An exposed β-strand edge poses a particular chemical problem. Its backbone amides and carbonyls can pair with a partner strand, but water satisfies them too, so a binder must also fit the side chains around them. The target here is a TonB C-terminal domain-containing protein from Accumulibacter sp., and the binder is an 85-residue miniprotein. The structures and all effects on binding are a model's predictions, plausible perhaps, but never measured.

Target sequence: MADEPDILDGYLPTNELTVPPTPESPIVILPPEHPDWMQFKGHVTLVLYIGESGVIDKIHPENSNLPASIEKLAIDTFQNARMRAGERNGQPRKAKMKILVEFEAL

Starting binder: QHIIEITINPLSPNGESLRIGRAIIRFDKNGNIIKATILESKYRDKDGNIKTEPEKPRIAYFKNEKDADDPSYPRFKDDGDFIIQ

Structure prediction before any mutation:
């Protein structure tokens, strides 16, 4: 019962939307110069809570196996992103959506 | 040298699948970034049209920053943000 704060009520999951939220500009995760990046393999799922204006109100990481600094980089990349709001039947709606971020060694 | 690919994908799209981004980062053996290349970034513009940038891989970071002034490359800002043209 403590997993979702009351302030996040009214964010619809994407399967209840006719149009999901989408980025309004390119989103790219590129780290600053950082010597510990070479060891990064893993993933994090970011739960984005997106308001009716497209502003991301909150980002909650889940299922992360990344070091904290890399997880923070993923979160910060989305923190200032602009999204096109989700819609239901032509009306903007508050939405929550999950984004998988993966770091794979080649 | 080590090469990492970063991908950003929605987990549960409603009728449209829109991969948000894909990039490759190359590190030297000391963990310094040698090169960062943007392979794909997708978004929906104000008119609702899907845009895919770049049309071909674009170098976003070199260890030697003189190539970062090329107008065909995105630029890093001091705070780690960058702009795709």
């Amino acid at each position: 019962m403590a997993d979702e704060p009351d302030i996040l009520d009214g964010y619809l999951p994407t399967n209840e939307l006719t149009v999901p939220p989408t980025p309004e500009s390119p989103i790219v995760i590129l780290p600053p110069e950082h010597p510990d990046w070479m060891q990064f393999k893993g993933h994090v799922t970011l739960v984005l809570y997106i308001g009716e204006s497209g502003v991301i109100d909150k980002i909650h990481p889940e299922n992360s196996n990344l070091p904290a600094s890399i997880e923070k980089l993923a979160i910060d990349t989305f923190q200032n992103a602009r999204m096109r709001a989700g819609e239901r039947n032509g009306q903007p709606r508050k939405a929550k959506m999950k984004i998988l971020v993966e770091f794979e060694a080649l | 040298q080590h090469i990492i690919e970063i991908t950003i994908n929605p987990l549960s799209p409603n009728g449209e699948s829109l991969r948000i981004g894909r990039a490759i980062i190359r590190f030297d053996k000391n963990g310094n970034i040698i090169k960062a290349t943007i392979l794909e970034s997708k978004y929906r513009d104000k008119d609702g049209n899907i845009k895919t940038e770049p049309e071909k891989p674009r170098i976003a970071y070199f260890k030697n920053e003189k190539d970062a002034d090329d107008p065909s490359y995105p630029r890093f800002k001091d705070d780690g943000d960058f702009i795709i043209q």

At the start, the binder's first strand pairs with the target strand running from K98 to L106, while its second and third strands lie against a proline-rich stretch of the target. Target residues are marked as such below, and all others belong to the binder. Each candidate is built on the best design so far, called the template, and compared with it.

A23→P ranks far lower, with no reliable bound arrangement predicted. A23 sits in the second strand and makes no lasting contact with the target. Proline lacks an amide hydrogen and restricts the backbone, so the likely damage is to the binder's own sheet.

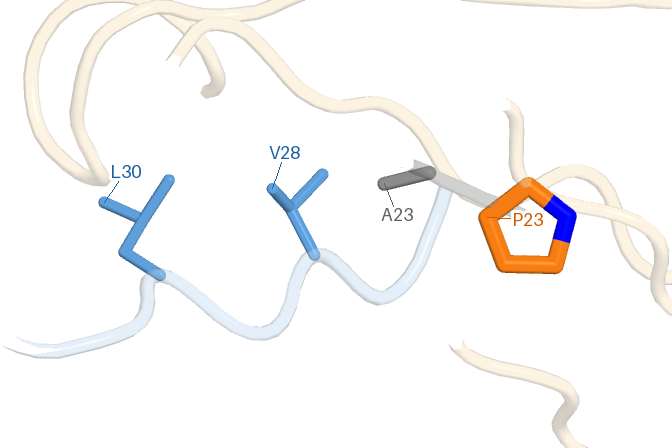
A23→P near target V28 and L30, with the old side chain gray, the new one orange and target residues blue. Throughout, dashed lines are the polar contacts of just the one model drawn; the text counts only contacts that most of the models share.

I33→L + F82→H is predicted to strengthen binding and becomes the template. Both positions lie in loops. Leucine rests against target E33 as isoleucine did, and neither residue at 82 holds a contact with the target. The contacts do not explain the gain, and neither mutation can be credited alone.

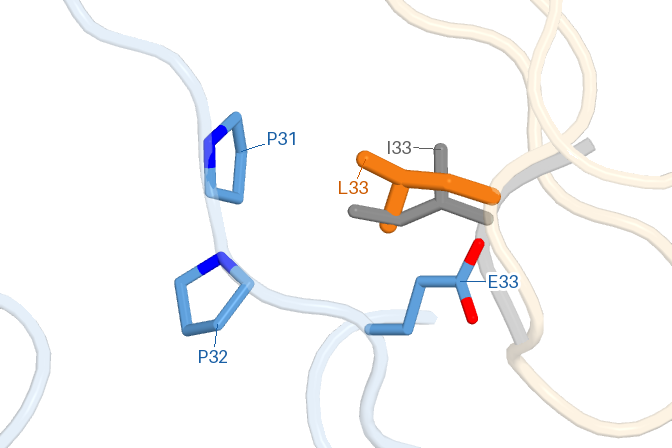
I33→L beside target P31, P32 and E33.

H2→Q ranks lower. Near the start of the first strand, the histidine lies against target M38, whereas glutamine finds no stable partner. New contacts from I24 to target L106 and from F62 to target L30 do not make up the difference. A flat ring may suit this nonpolar spot better than a flexible amide.

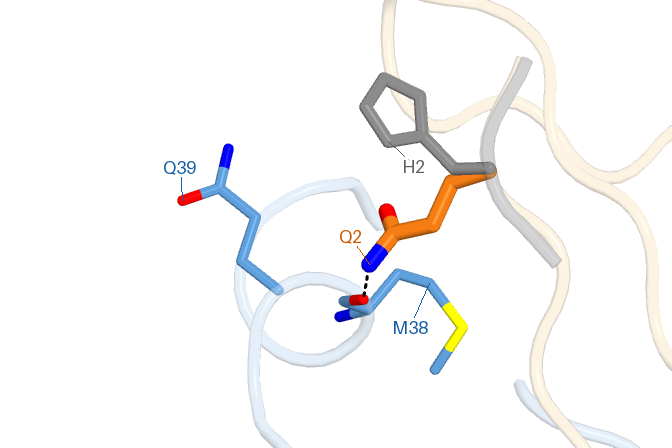
H2→Q near target M38 and Q39.

P10→A ranks higher and is carried forward. Both residues only graze target M97, K98 and I99, and side-chain contacts are actually lost elsewhere, from L11 to target K98 and from I20 to target P23 and I27. The benefit probably lies in the backbone, since removing proline restores an amide hydrogen and may let the first strand extend more comfortably.

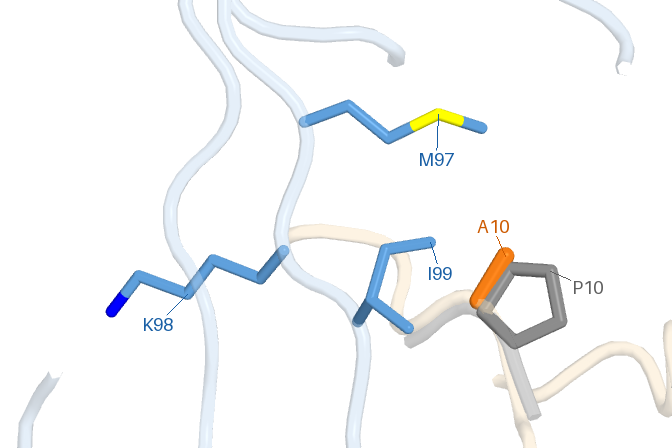
P10→A alongside target M97, K98 and I99.

S12→T + I20→D + F27→Y is predicted to weaken binding greatly. Position 12 still just brushes target T14. In the second strand, tyrosine keeps the phenylalanine's contacts with target P31 and W37 but loses M38, and aspartate gives up the isoleucine's light touch on target P23 and I99. S41 and Y43 also lose contacts with the proline-rich stretch. A carboxylate near nonpolar groups is a reasonable suspect, though it is not tested alone.

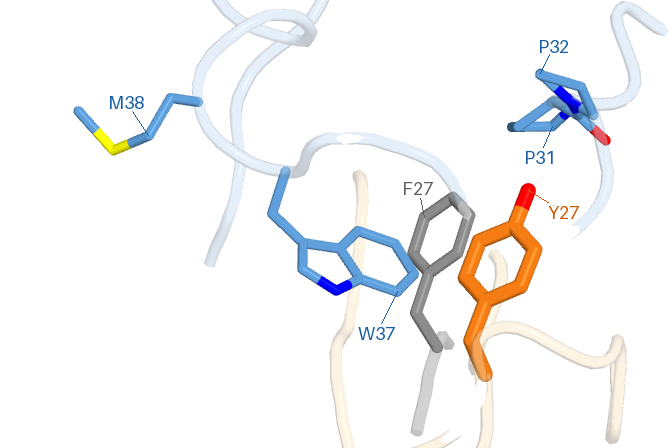
F27→Y among target P31, P32, W37 and M38.

I3→E + N9→T + F27→K leaves the ranking about where it was, so the template stays. Positions 3 and 9 keep their backbone hydrogen bonds to target L106 and L100, bonds that need no particular side chain. Lysine abandons the ring's contacts with target P31, W37 and M38 and only skims P32 and E33. The aromatic at 27 thus seems dispensable, unless a new hydrogen bond from T7 to target E102 or another change offsets its loss.

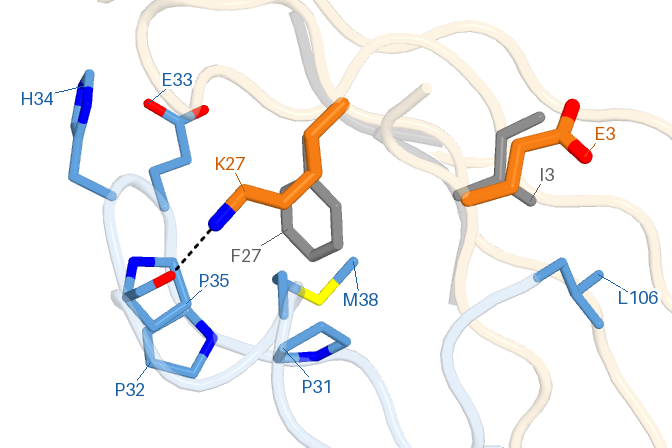
F27→K and I3→E, with target P31 through P35, M38 and L106.

Y43→F makes no appreciable difference to predicted binding and is not kept. Either ring, projecting from the third strand, lies along target P23, E24, S25 and P26. Aromatic faces stack well against proline, and the hydroxyl appears to add little.

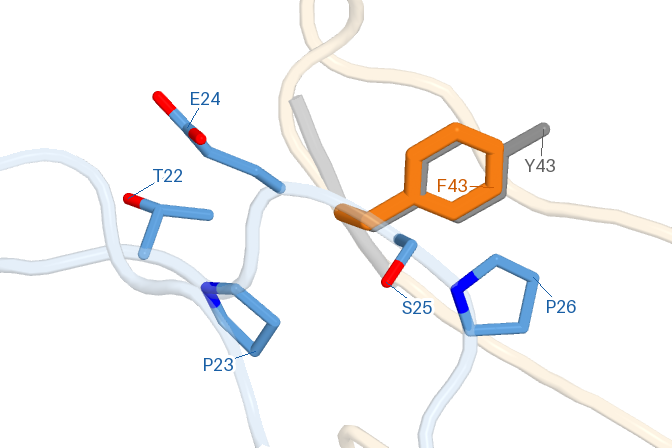
Y43→F against target T22 through P26.

Y43→W + G48→T ranks level with the template, which stands. The larger ring covers the same target residues, again suggesting that an aromatic face matters more than its exact outline. Threonine loses the glycine's slight contact with target R84, and the backbone of D45 no longer hydrogen-bonds to that arginine. Meanwhile, hydrogen bonds appear from T7 to target E102 and from G31 to target H34.

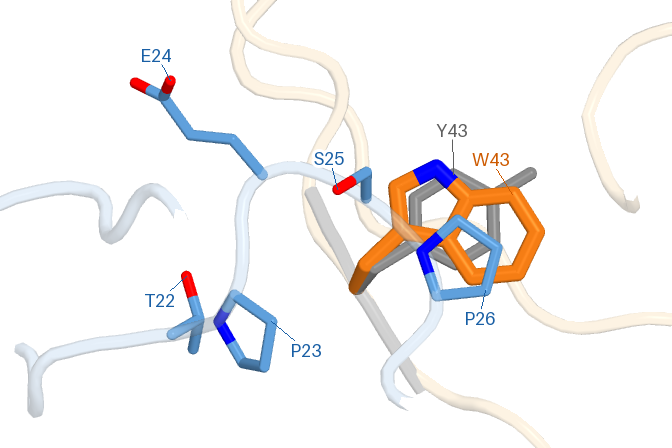
Y43→W against target T22 through P26.

N9→P + R44→K ranks much lower, and the model cannot place the binder with confidence. In the template, N9 pairs through its backbone with target L100, while R44 pairs with target P23 and leans on target T22 and R84. Lysine preserves both the charge and the backbone chemistry at 44. Proline is the likelier cause, because it cannot donate a backbone hydrogen bond, whereas the threonine tolerated earlier at 9 can.

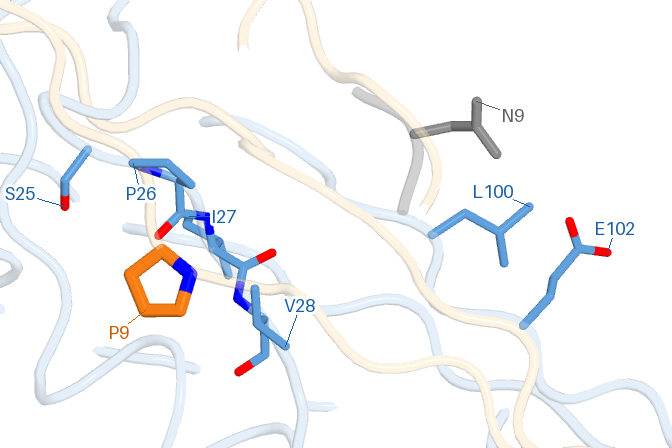
N9→P laid onto the earlier design's pose, with target S25 through V28, L100 and E102.

I6→A leaves predicted binding essentially unchanged and is set aside. From the middle of the first strand, isoleucine reaches target I29, P31 and F103, while alanine reaches only F103. H2 gains a hydrogen bond to target W37 and F27 gains contact with target F40, so small adjustments may compensate for the missing bulk.

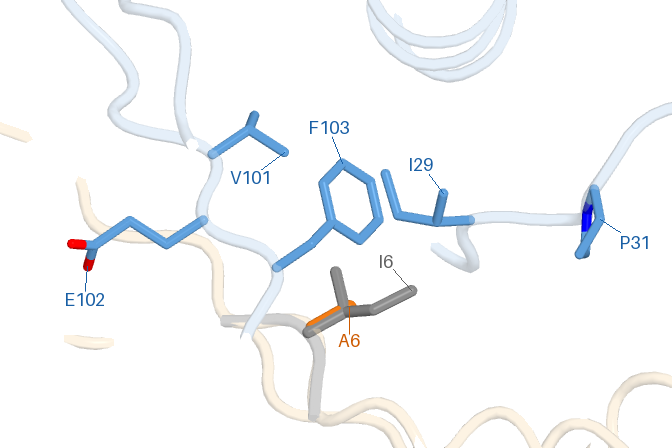
I6→A facing target I29, P31 and V101 through F103.

I3→F + N32→I also ties with the template and is not adopted. Phenylalanine keeps both the backbone bond and the side-chain contact with target L106, just as glutamate did. In the loop, isoleucine sits more firmly against target E33 than asparagine, while D45 loses its bond to target R84. The extra nonpolar surface brings no net benefit.

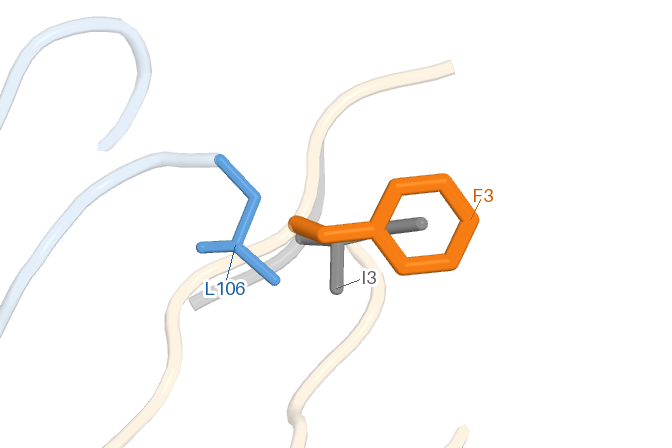
I3→F beside target L106.

I6→R is predicted to weaken binding sharply, and no convincing complex emerges. Isoleucine here faces the nonpolar side chains of target I29, P31 and F103. Since alanine is tolerated, lost isoleucine contacts are an unlikely explanation. More plausibly, the guanidinium would have to shed water in a site with nothing to balance its charge.

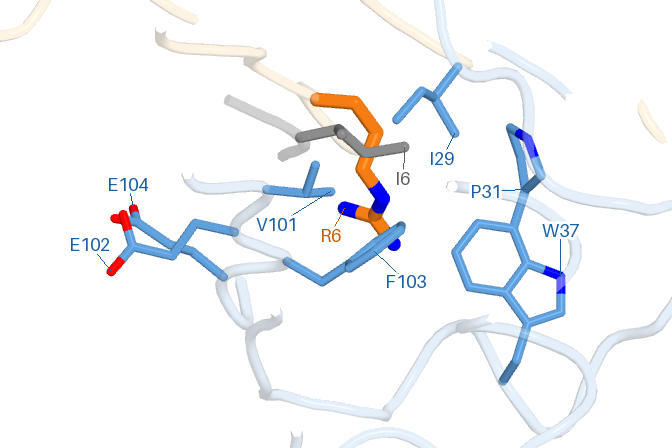
I6→R among target I29, P31, W37 and V101 through E104.

A10→L + P13→A + D45→N ranks about the same, and the template is retained. Leucine settles against target M97 and I99, which alanine hardly reaches, and L11 regains target K98. Alanine at loop position 13 keeps contact with target N15 and adds a backbone hydrogen bond to target T14. Asparagine preserves the backbone bond from 45 to target R84. A richer set of contacts does not necessarily improve the prediction.

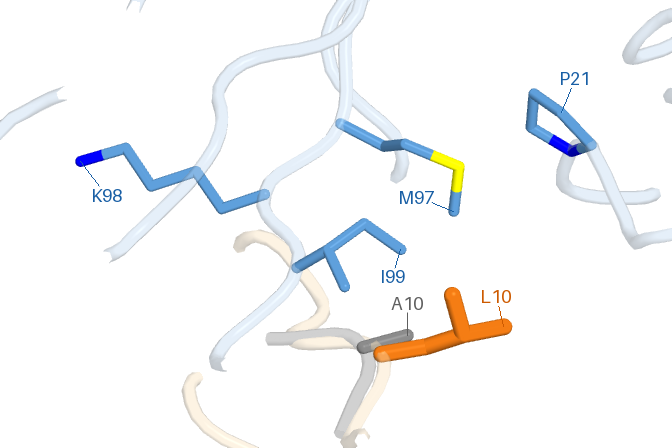
A10→L near target P21, M97, K98 and I99.

N32→G + L33→K ranks lower. Glycine loses the asparagine's faint contact with target E33. L33, which in this template rests on target P31, gives way to a lysine that hydrogen-bonds to that proline's backbone. An exposed hydrogen bond may be a poor trade for nonpolar contact, although glycine could also loosen the loop.

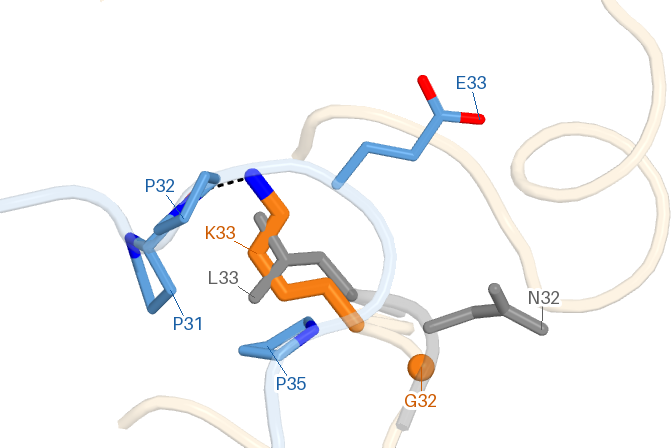
L33→K and N32→G near target P31, P32, E33 and P35.

I3→A + I8→P brings a large drop in predicted binding. Alanine retains the interactions with target L106, and position 3 has already accepted very different residues, so suspicion falls on proline. I8 nestles against target I27, I29 and F78, of which proline keeps only F78. It probably also distorts the strand between T7 and N9, both of which pair with the target.

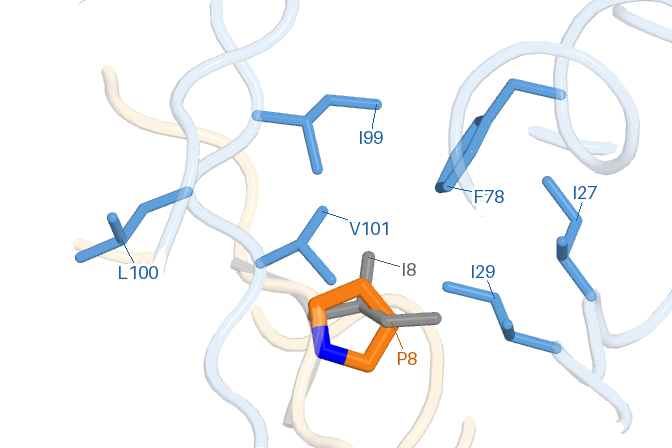
I8→P among target I27, I29, F78 and I99 through V101.

I6→W ranks no higher or lower to speak of, leaving the template in place. Tryptophan keeps target I29 and F103, exchanges P31 for V28, and hydrogen-bonds to the backbone of target I29. I4 picks up target P31, while E5 loses target L106. With both alanine and tryptophan accepted, arginine's trouble here looks like a matter of charge more than size.

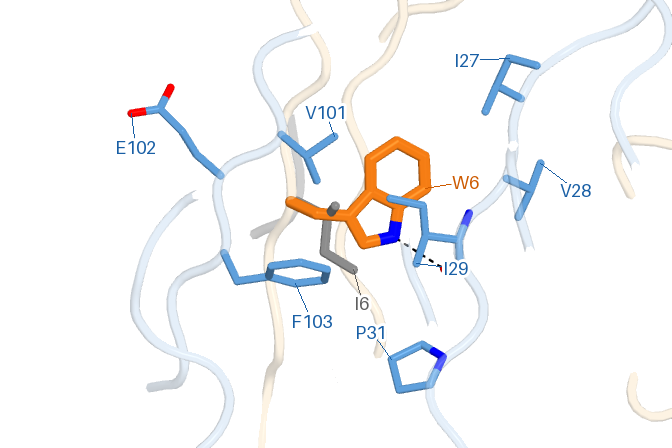
I6→W among target I27 through I29, P31 and V101 through F103.

I4→L + S41→A + E65→G is predicted to strengthen binding and becomes the template. In the first strand, isoleucine touches target W37, F103 and A105, whereas leucine shifts to target F40, F103 and E104. Alanine keeps the serine's contact with target P26 from the third strand, and glycine brings its loop just within reach of target E33. Leucine may fit better among the aromatic rings, but the share of each mutation is unknown.

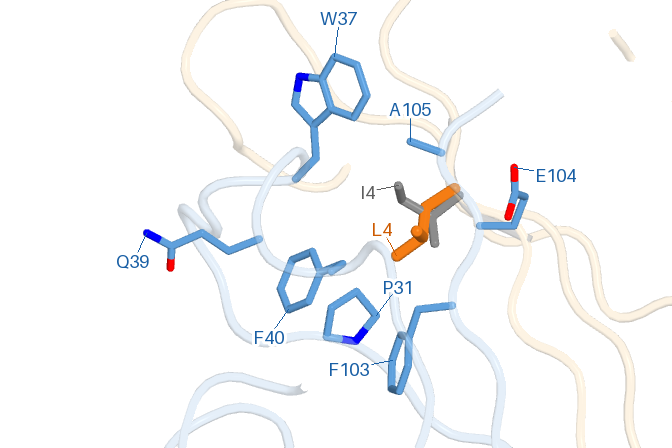
I4→L among target P31, W37, Q39, F40 and F103 through A105.

A10→S + R44→T has little net effect on the ranking and is not taken up. Serine grazes target M97, K98 and I99 much as alanine does. Threonine keeps the backbone bond to target P23 and the contact with target R84, hydrogen-bonds to target T22, and removes a positive charge close to R84. That the expected relief yields no gain suggests the backbone matters most at 44.

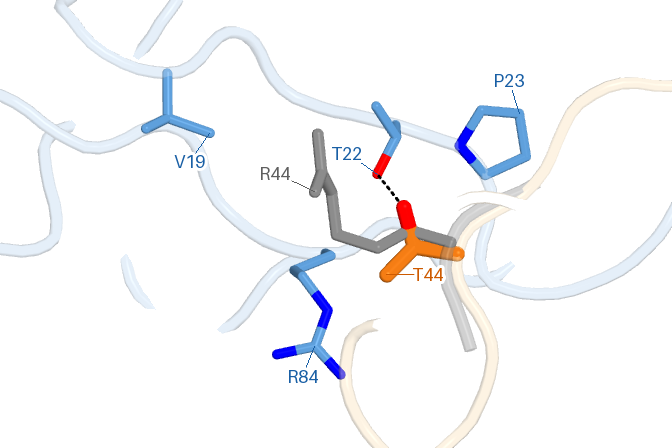
R44→T near target V19, T22, P23 and R84.

The best design overall carries I4→L + P10→A + I33→L + S41→A + E65→G + F82→H. It ranks far higher than the starting binder, and its interface is predicted with confidence.

Final binder: QHILEITINALSPNGESLRIGRAIIRFDKNGNLIKATILEAKYRDKDGNIKTEPEKPRIAYFKNGKDADDPSYPRFKDDGDHIIQ

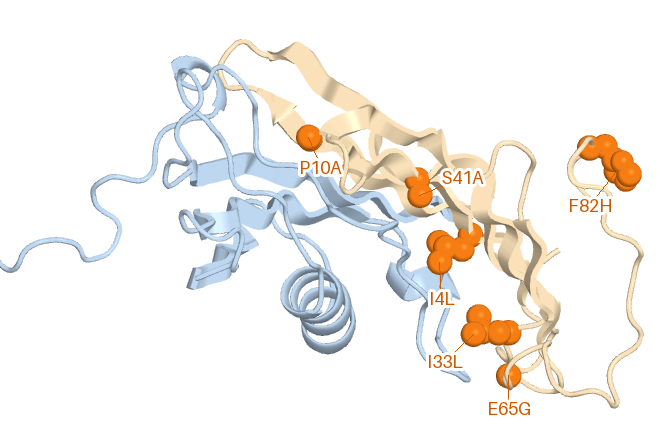
The final complex, with the target pale blue, the binder pale orange and side chains that differ from the start as orange spheres.

For this target, the predictions favor above all a regular first strand, with binder positions 3, 5, 7, 9 and 11 pairing with the backbone of target L106, E104, E102, L100 and K98. Side chains at 3 and 9 can vary. Between the paired positions, they favor nonpolar groups: leucine at 4 toward target F40 and F103, an uncharged residue of almost any size at 6, and isoleucine at 8 toward target I29 and F78.

Around that strand, they favor histidine over glutamine at binder position 2, a nonpolar residue at 33, and an aromatic ring at 43 along target P23 through P26, with the backbone of 44 pairing to target P23. They disfavor proline in the binder's strands, directly at 10 and 23 and by inference at 8 and 9, along with arginine at 6 and possibly aspartate at 20. Extra bulk or hydrogen bonds at the margins offer little predicted benefit.